Side-chain swaps in a minibinder for an actinomycete DUF6891 protein

The starting design was an 83-residue minibinder modelled against a DUF6891 domain-containing protein from Actinomycetes, resting on it mainly through an N-terminal loop and its third helix. All structures and changes in binding described here were computed, and none was checked by measurement.

Target sequence: MGIRTGLDPAGLGHPRAPLPLELDQDEREKLDARIREAISSGYATRAQLIEIAVSGDRRPVSPEQARRLVDRLWLERVEEQASWKGETDPERLSRAFATLEAAGITARENFACCRTCGQAEIGAAGSPDARGYVYFHRQHTDRATAGHGLTLLYGGFDDSSGTTASVGREIVAALEQTGLSVEWNGDPRQTIAVVPLDWRKRLIG

Starting design: PIPPPFQNFPWFDDDENDPYANEEAEAAEAMFREHPDPELEQELEEALEYKRQGGSPFMYLQMLLALLMRRQRRQRQRRHHHQ

Co-folded model of the target and the binder:
Amino acid sequence: MGIRTGLDPAGLGHPRAPLPLELDQDEREKLDARIREAISSGYATRAQLIEIAVSGDRRPVSPEQARRLVDRLWLERVEEQASWKGETDPERLSRAFATLEAAGITARENFACCRTCGQAEIGAAGSPDARGYVYFHRQHTDRATAGHGLTLLYGGFDDSSGTTASVGREIVAALEQTGLSVEWNGDPRQTIAVVPLDWRKRLIG
Amino acid sequence: PIPPPFQNFPWFDDDENDPYANEEAEAAEAMFREHPDPELEQELEEALEYKRQGGSPFMYLQMLLALLMRRQRRQRQRRHHHQ
């Protein structure tokens, strides 16, 4: 584990760095909730979760303490997802995105933190020959994990509403072919929604 | 009221009431200040004029996002042609 930011001179060679178990109950509950929330999207790696735990503004924990907490909560989620049968909706979404990428539409999941960053960055992603794009950002992911469906941002790369509408139709077709339910009225000025959506995204790793 | 360079850029009407549009627009403006682009200078000025005339923060944000995407695609296309 490449946790170098959690070490400080006082913690080097000192085995008694504060542990999550030494936090008071309120602090432990808040830290647990933050890590569980980060786990719920299914996109966070263990390293990212450890970084979240170590980077607390008010209560630094050692990398080893963070690793123990993350391992426990990760295993709880692994046990939960063992009961999920068959292909899940996020897996169907990923399969549709792979189809779109192969068809010349840059497709990205949990891409960027927000619309501004996503729009600034999506033009550099994928093939230079791509005709268009589709993505959702972290705030869209947060809404999906909360049970509110998934919003997709999309468009053509050529400043044409006709191309954007064609890309939208391909997106809807790809999603529906995986069995997902899609709401879109065909208007290139309206987002595409995947609703209903059961956000059972299996952790990788 | 929408300036010609922006009339065909895709934007999404269902987000017109975004309470964070001003903050997002400030972030996009900062990207242009950090990396000025002479080829987009005229269109950026048209977007700024729309804002100065009291245009909606949401539409102003969409104009800035259109310019960011054009810059990125142009840079990728130039890099692609040099390969």

Residues are numbered along each chain, and every one named here with a number above 100 belongs to the target. The binder's loop, from Pro10 to Asp15, lay against target Tyr154, Arg189 to Thr191 and Arg115. Helix 3, from Leu65 to His80, followed the target helix around Gln119 and continued to the loop containing Pro128. Each candidate was made from the best design so far and compared with it.

Candidate 1 combined p.Trp11Tyr and p.Phe12Leu in the loop with p.Gln72Phe in helix 3, and was predicted to diminish binding. Trp11 had rested on target Arg189, Phe12 on Leu153, Tyr154 and Arg189 to Thr191, and Gln72 on Gly123 and Ala124. The candidate could not be placed reliably, so its new contacts and the part played by each swap remained unknown.

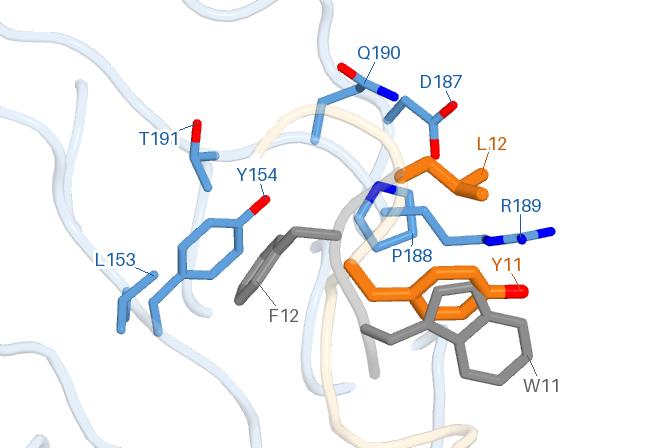
The p.Trp11Tyr and p.Phe12Leu swaps overlaid on the earlier pose near target Tyr154 and Arg189, with old side chains gray, new ones orange and target residues blue. The close-ups each come from a single predicted structure, whose polar contacts are dashed; a bond that most other predictions lack is treated as absent in the text.

Candidate 2 carried p.Leu65Gln and p.Leu68Phe in helix 3, which together were predicted to diminish binding. Leu65 had lain against target Arg115, Thr116 and Gln119, and Leu68 against Ala120. No dependable pose emerged. A polar amide may have replaced useful hydrophobic packing, or the ring may have crowded the target helix.

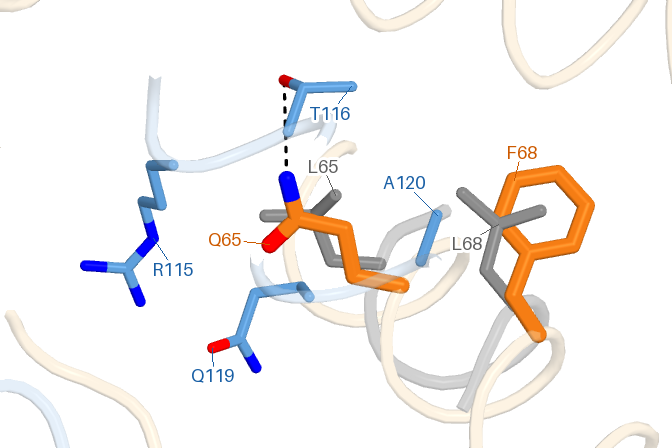
The p.Leu65Gln and p.Leu68Phe swaps beside target Arg115, Thr116, Gln119 and Ala120.

Candidate 3 paired p.Pro10Glu in the loop with p.Arg73Gln in helix 3, and the prediction was diminished binding. Pro10 had touched target Thr164, while Arg73 had packed against Gly123 and Phe157 and hydrogen-bonded to the backbone of Pro128 and Ala130. The new pose was uncertain. Glutamine lacks arginine's reach, and losing proline loosens a loop; either could have mattered.

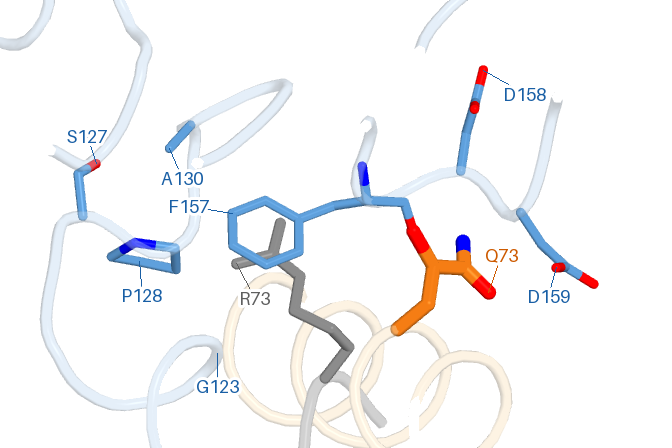
The p.Arg73Gln swap near target Gly123, Pro128, Ala130 and Phe157.

Candidate 4, with p.Asn8Asp in the loop and p.Arg70Asn in helix 3, was predicted to diminish binding. Asn8 had grazed target Asp159 and Ser161, and Arg70 had formed a salt bridge with Asp159. Although no reliable pose was found, removing a positive charge and adding a negative one near that aspartate was plausibly unfavorable.

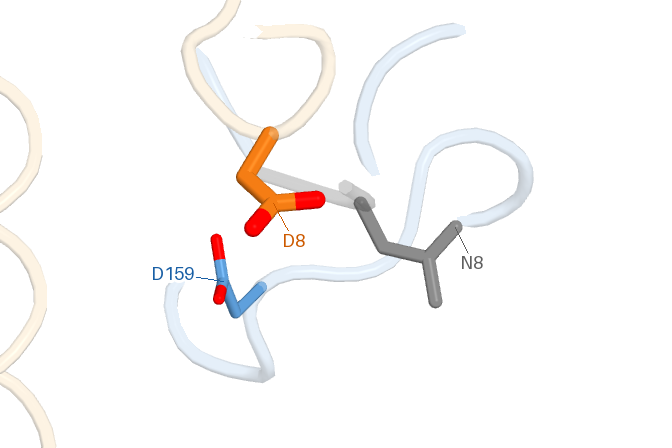
The p.Asn8Asp swap beside target Asp159.

Candidate 5 introduced p.Met69Glu and p.Arg73Trp in helix 3, with diminished binding predicted. Met69 had sat against target Gln119, Tyr133 and Phe157, a largely aromatic surface poorly suited to a carboxylate. Tryptophan, for its part, could hardly reproduce Arg73's spread of backbone hydrogen bonds. Both explanations were inferences, as the candidate had no trustworthy placement.

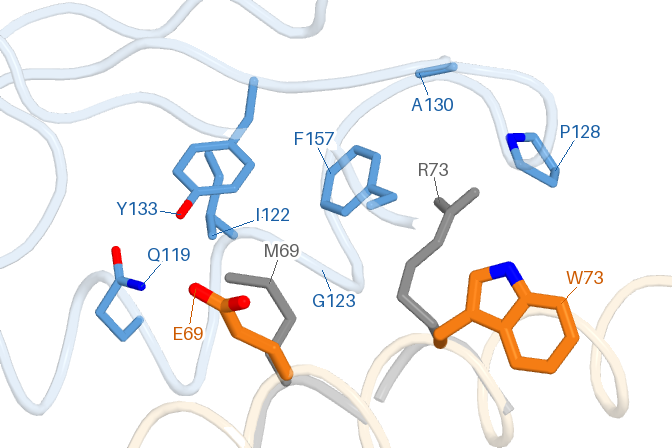
The p.Met69Glu and p.Arg73Trp swaps overlaid on the earlier pose near target Gln119, Pro128, Tyr133 and Phe157.

Candidate 6 changed the loop with p.Trp11Phe, p.Phe12Asn and p.Asp13Phe. It was predicted to boost binding and became the best design so far. Asn12 kept much of the old ring's packing and added hydrogen bonds to the backbone of target Tyr154 and Pro188, suggesting that this site welcomed an amide. Phe11 made only light contact, and position 13 traded its salt bridge with Arg189 for a backbone-to-backbone hydrogen bond. The pose also shifted, bringing binder Glu24 to Arg115 and Thr116 and parting Arg70 from Asp159, so no single swap could take the credit.

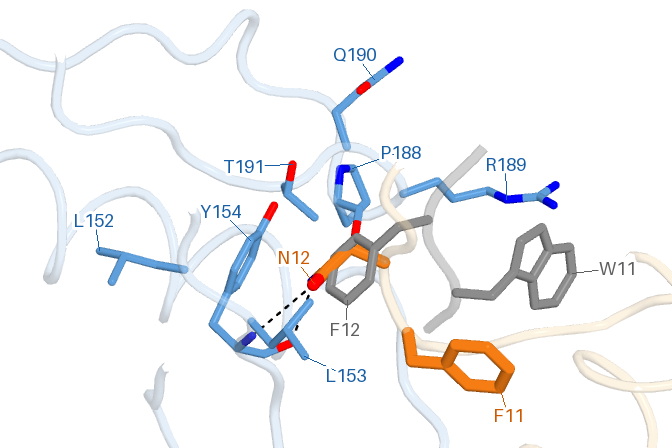
The p.Trp11Phe and p.Phe12Asn swaps beside target Tyr154 and Pro188 to Thr191.

Candidate 7 added p.Tyr20Asn in the loop and p.Glu24Asp in helix 1; a boost in binding was predicted, and both were kept. Position 20 brushed target Gln139 before and after. Glu24 had packed against Cys114 and Arg115 and hydrogen-bonded to Thr116, whereas the shorter Asp24 retained only the bond from its own backbone to Thr116. The contacts did not explain the gain.

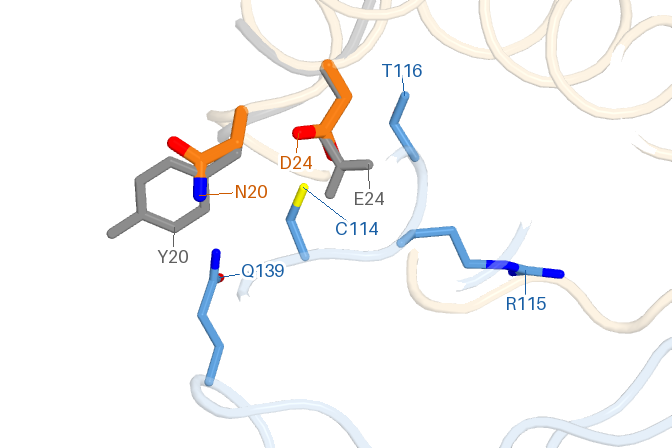
The p.Tyr20Asn and p.Glu24Asp swaps near target Cys114, Arg115, Thr116 and Gln139.

Candidate 8 combined p.Asp24Trp in helix 1 with p.Leu61His and p.Leu68Trp in helix 3, and was predicted to diminish binding sharply. All the old residues had been near target Thr116, Asp24 bonded to it and the leucines just touching. No credible pose remained, perhaps because the rings overfilled the space around that threonine.

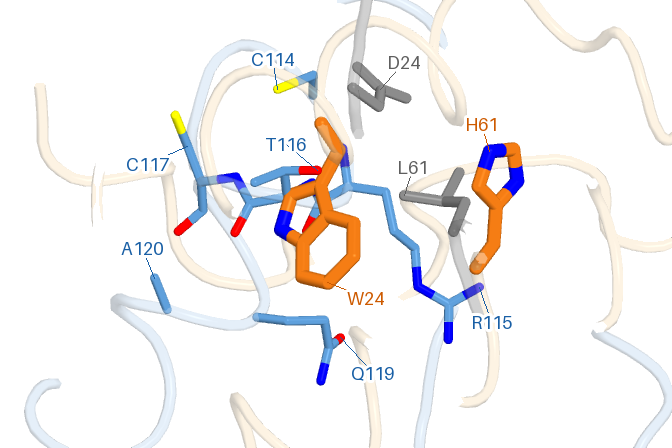
The p.Asp24Trp and p.Leu61His swaps overlaid on the earlier pose near target Arg115, Thr116 and Ala120.

Candidate 9 made p.Leu68Asn and p.His80Lys in helix 3, was predicted to boost binding and was carried forward. Lys80 formed a salt bridge with target Asp129 where histidine had made a hydrogen bond. Position 68 stayed marginal, grazing Ala120 instead of Thr116. The pose moved too: binder Phe9 reached Asp159 and Pro10 reached Ser161 and Thr164, while the backbone bonds of Phe13 and Asp24 were lost. The charge pair was thus only one possible cause.

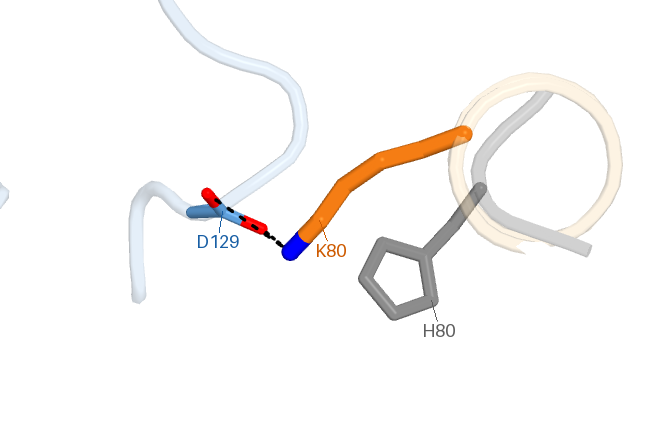
The p.His80Lys swap beside target Asp129.

Candidate 10 tested p.Pro10Phe in the loop and p.Arg76Thr in helix 3, which were predicted to diminish binding. Pro10 had nestled against target Ser160, Ser161, Thr164 and Pro188, but phenylalanine only skimmed Pro188 and Arg189. Thr76 still touched Pro128 but lost arginine's hydrogen bonds to the backbone from Gly123 to Gly126, presumably being too short. A new bond from binder Asn68 to Ala120 apparently did not compensate.

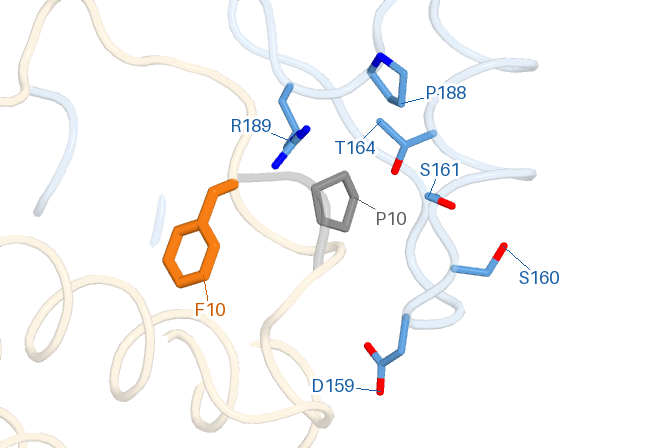
The p.Pro10Phe swap near target Ser160, Ser161, Thr164, Pro188 and Arg189.

Candidate 11 carried only p.Arg70Asp in helix 3, and binding was predicted to diminish greatly. Arg70 had regained its salt bridge with target Asp159, and without it the binder found no reliable pose. Here the effect belonged to one swap, most likely because an attractive charge pair became a repulsive one.

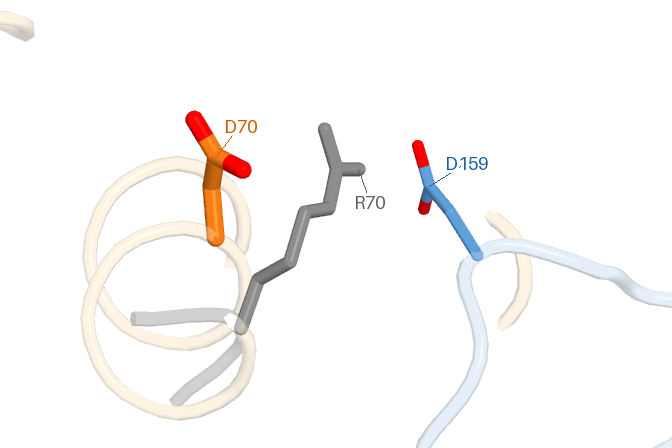
The p.Arg70Asp swap beside target Asp159.

Candidate 12 brought together p.Phe9Trp in the loop, p.Met31Phe in helix 1 and p.Lys80His in helix 3. Predicted to boost binding, it became the best design so far. The restored His80 packed against target Pro128 and hydrogen-bonded to Asp129, so a salt bridge there appeared dispensable. Trp9 touched Asp159 more lightly than Phe9 had, and neither residue at position 31 made steady contact. With contacts also lost elsewhere, the source of the gain was unclear.

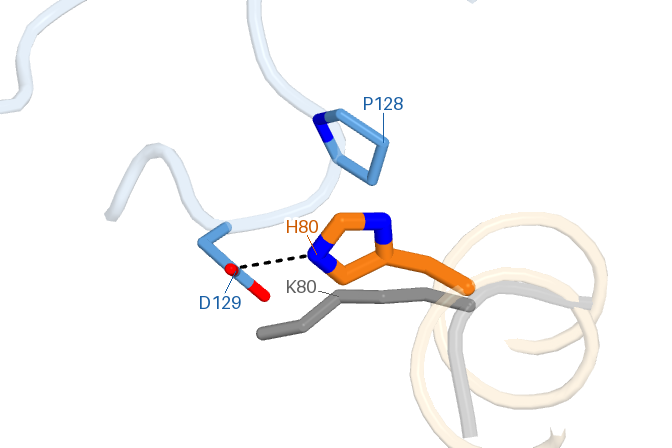
The p.Lys80His swap beside target Pro128 and Asp129.

Candidate 13, bearing p.Asp18Asn in the loop and p.His80Thr in helix 3, was predicted to diminish binding markedly. Asp18 had hydrogen-bonded to target Thr116, and His80 had engaged Pro128 and Asp129. The placement became unreliable. Threonine may have fallen short of an aspartate that histidine and lysine both reached, though the lost charge at position 18 could also have counted.

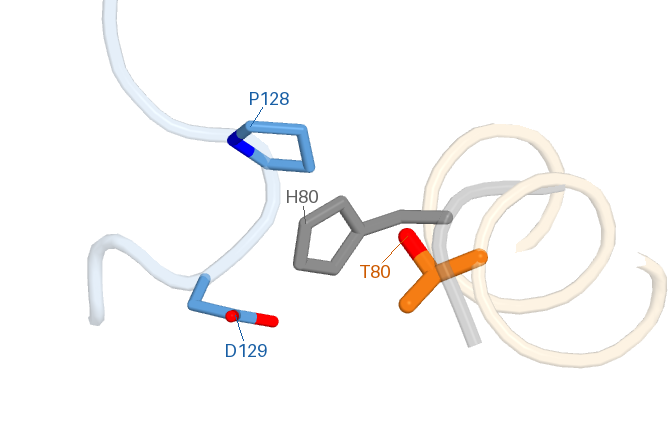
The p.His80Thr swap overlaid on the earlier pose near target Pro128 and Asp129.

Candidate 14 combined p.Asp24Ser in helix 1 with p.Met69Ile and p.Arg73Tyr in helix 3, and was predicted to diminish binding by a wide margin. Ser24 grazed target Thr116, as aspartate had. The shorter, branched Ile69 kept Gln119 and Phe157 but lost Tyr133. Tyr73 lay against Phe157 and Asp158, giving up arginine's bonds to the backbone of Gly123, Ser127, Pro128 and Ala130. That was the most conspicuous loss, though its effect was not isolated.

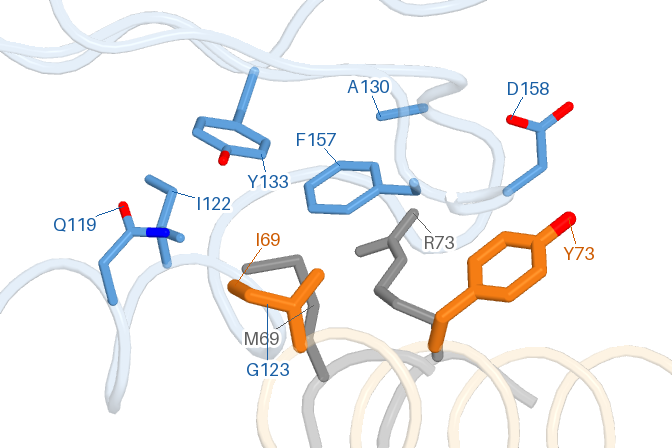
The p.Met69Ile and p.Arg73Tyr swaps near target Gln119, Gly123, Ala130, Tyr133 and Phe157.

Candidate 15 made the single loop swap p.Phe13Glu, which was predicted to boost binding and was kept. Phe13 had rested on target Arg115, yet Glu13 had no steady partner. The benefit seemed indirect, through a rearranged loop: binder Gln7 gained contact with Arg189 and Asn8 with Asp159, while Asn12 lost its hydrogen bonds to Arg115 and Tyr154.

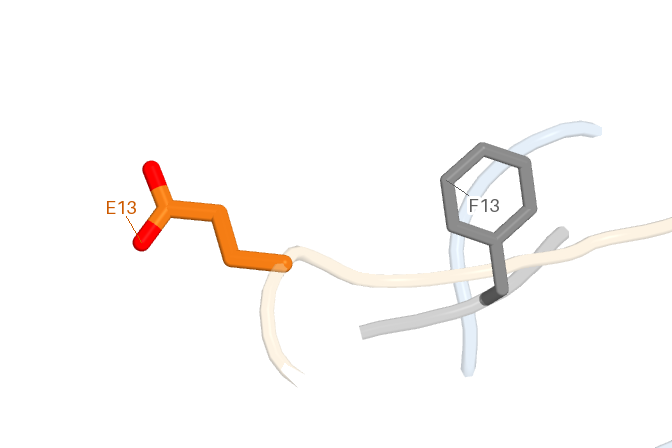
The p.Phe13Glu swap with the old binder overlaid on the new pose, and no target residue close enough to be drawn.

Candidate 16 joined p.Trp9Ser and p.Pro10Ile in the loop to p.Phe58Glu in helix 3, and a steep drop in binding was predicted. Trp9 had been only lightly engaged, but Pro10 had come to lie against target Tyr154 and Arg189 to Thr191, its backbone bonded to Arg115. Phe58 had also rested on Arg115. No convincing pose survived, possibly through loss of proline's rigidity or of the aromatic packing.

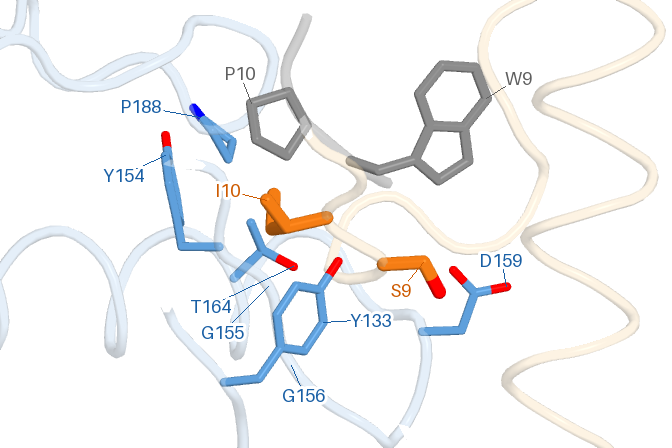
The p.Trp9Ser and p.Pro10Ile swaps overlaid on the earlier pose near target Tyr154, Asp159 and Pro188.

Candidate 17 carried p.Leu61Val in helix 3 and was predicted to leave binding about unchanged, so it was not adopted. Both side chains merely brushed target Thr116, consistent with a peripheral position that tolerated trimming. Small gains and losses elsewhere appeared to cancel.

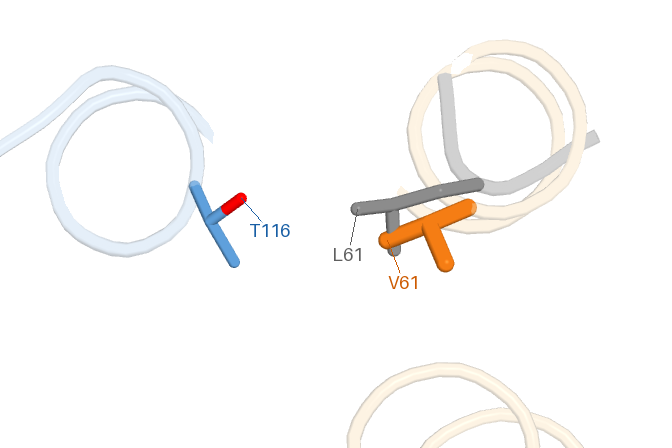
The p.Leu61Val swap beside target Thr116.

Candidate 18 paired p.Asp15Tyr in the loop with p.Arg70Lys in helix 3, and was predicted to diminish binding severely. Asp15 had formed a salt bridge with target Arg115, which tyrosine could not replace, and Arg70 had packed against Asp159. The pose could not be established. Because lysine kept the positive charge, the lost Asp15 bridge was a likely cause, but a need for arginine's shape was not excluded.

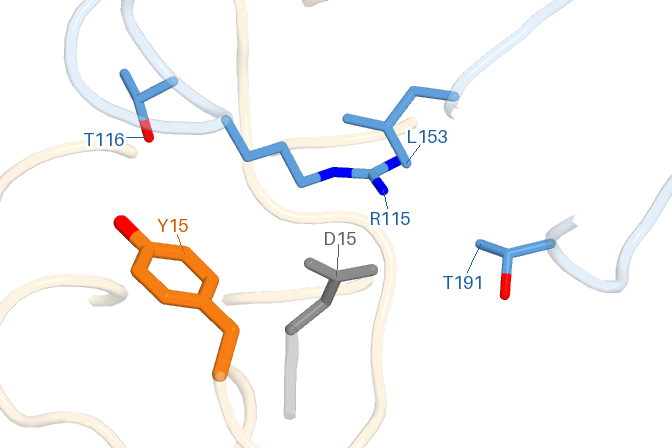
The p.Asp15Tyr swap overlaid on the earlier pose near target Arg115, Thr116, Leu153 and Thr191.

The best design overall was candidate 15, predicted to bind far better than the start, with a confidently modelled interface. Its net swaps were p.Phe9Trp, p.Trp11Phe, p.Phe12Asn, p.Asp13Glu, p.Tyr20Asn, p.Glu24Asp, p.Met31Phe and p.Leu68Asn.

Final design: PIPPPFQNWPFNEDDENDPNANEDAEAAEAFFREHPDPELEQELEEALEYKRQGGSPFMYLQMLLALNMRRQRRQRQRRHHHQ

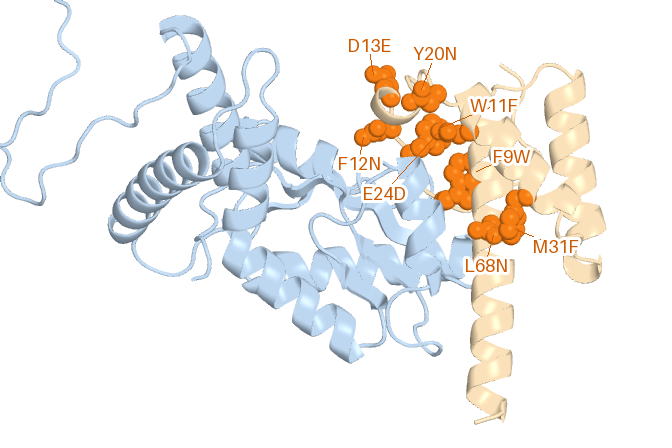
The whole final complex, with the target pale blue, the binder pale orange and the side chains that differ from the start as orange spheres.

On helix 3, the predictions favored long hydrogen-bond donors facing the target's exposed backbone from Gly123 to Ala130, supplied by Arg73 and Arg76. They also favored Arg70 beside target Asp159, histidine or lysine at position 80 for Asp129, and the hydrophobic Leu65 and Met69 against the surface from Thr116 to Ala120 and against Tyr133 and Phe157. Target Arg115 was held by the binder's acidic Asp15, aromatic Phe58 and polar Gln62.

In the loop, the predictions favored keeping Pro10, which ended up against target Tyr154 and Arg189 to Thr191, with Asn8 bonding to Asp159 and Ser161, the Phe11 backbone pairing with Arg189, and Asn12 resting on Thr191. Most retained swaps lay in this loop or at the margins of the interface.

The clearest thing to avoid was an acid at position 70. The predictions also went against replacing Pro10, Asp15, Met69, Arg73 or Arg76, putting threonine at position 80, and placing bulky rings at positions 24 and 68, although each of those swaps was seen only in combination with others.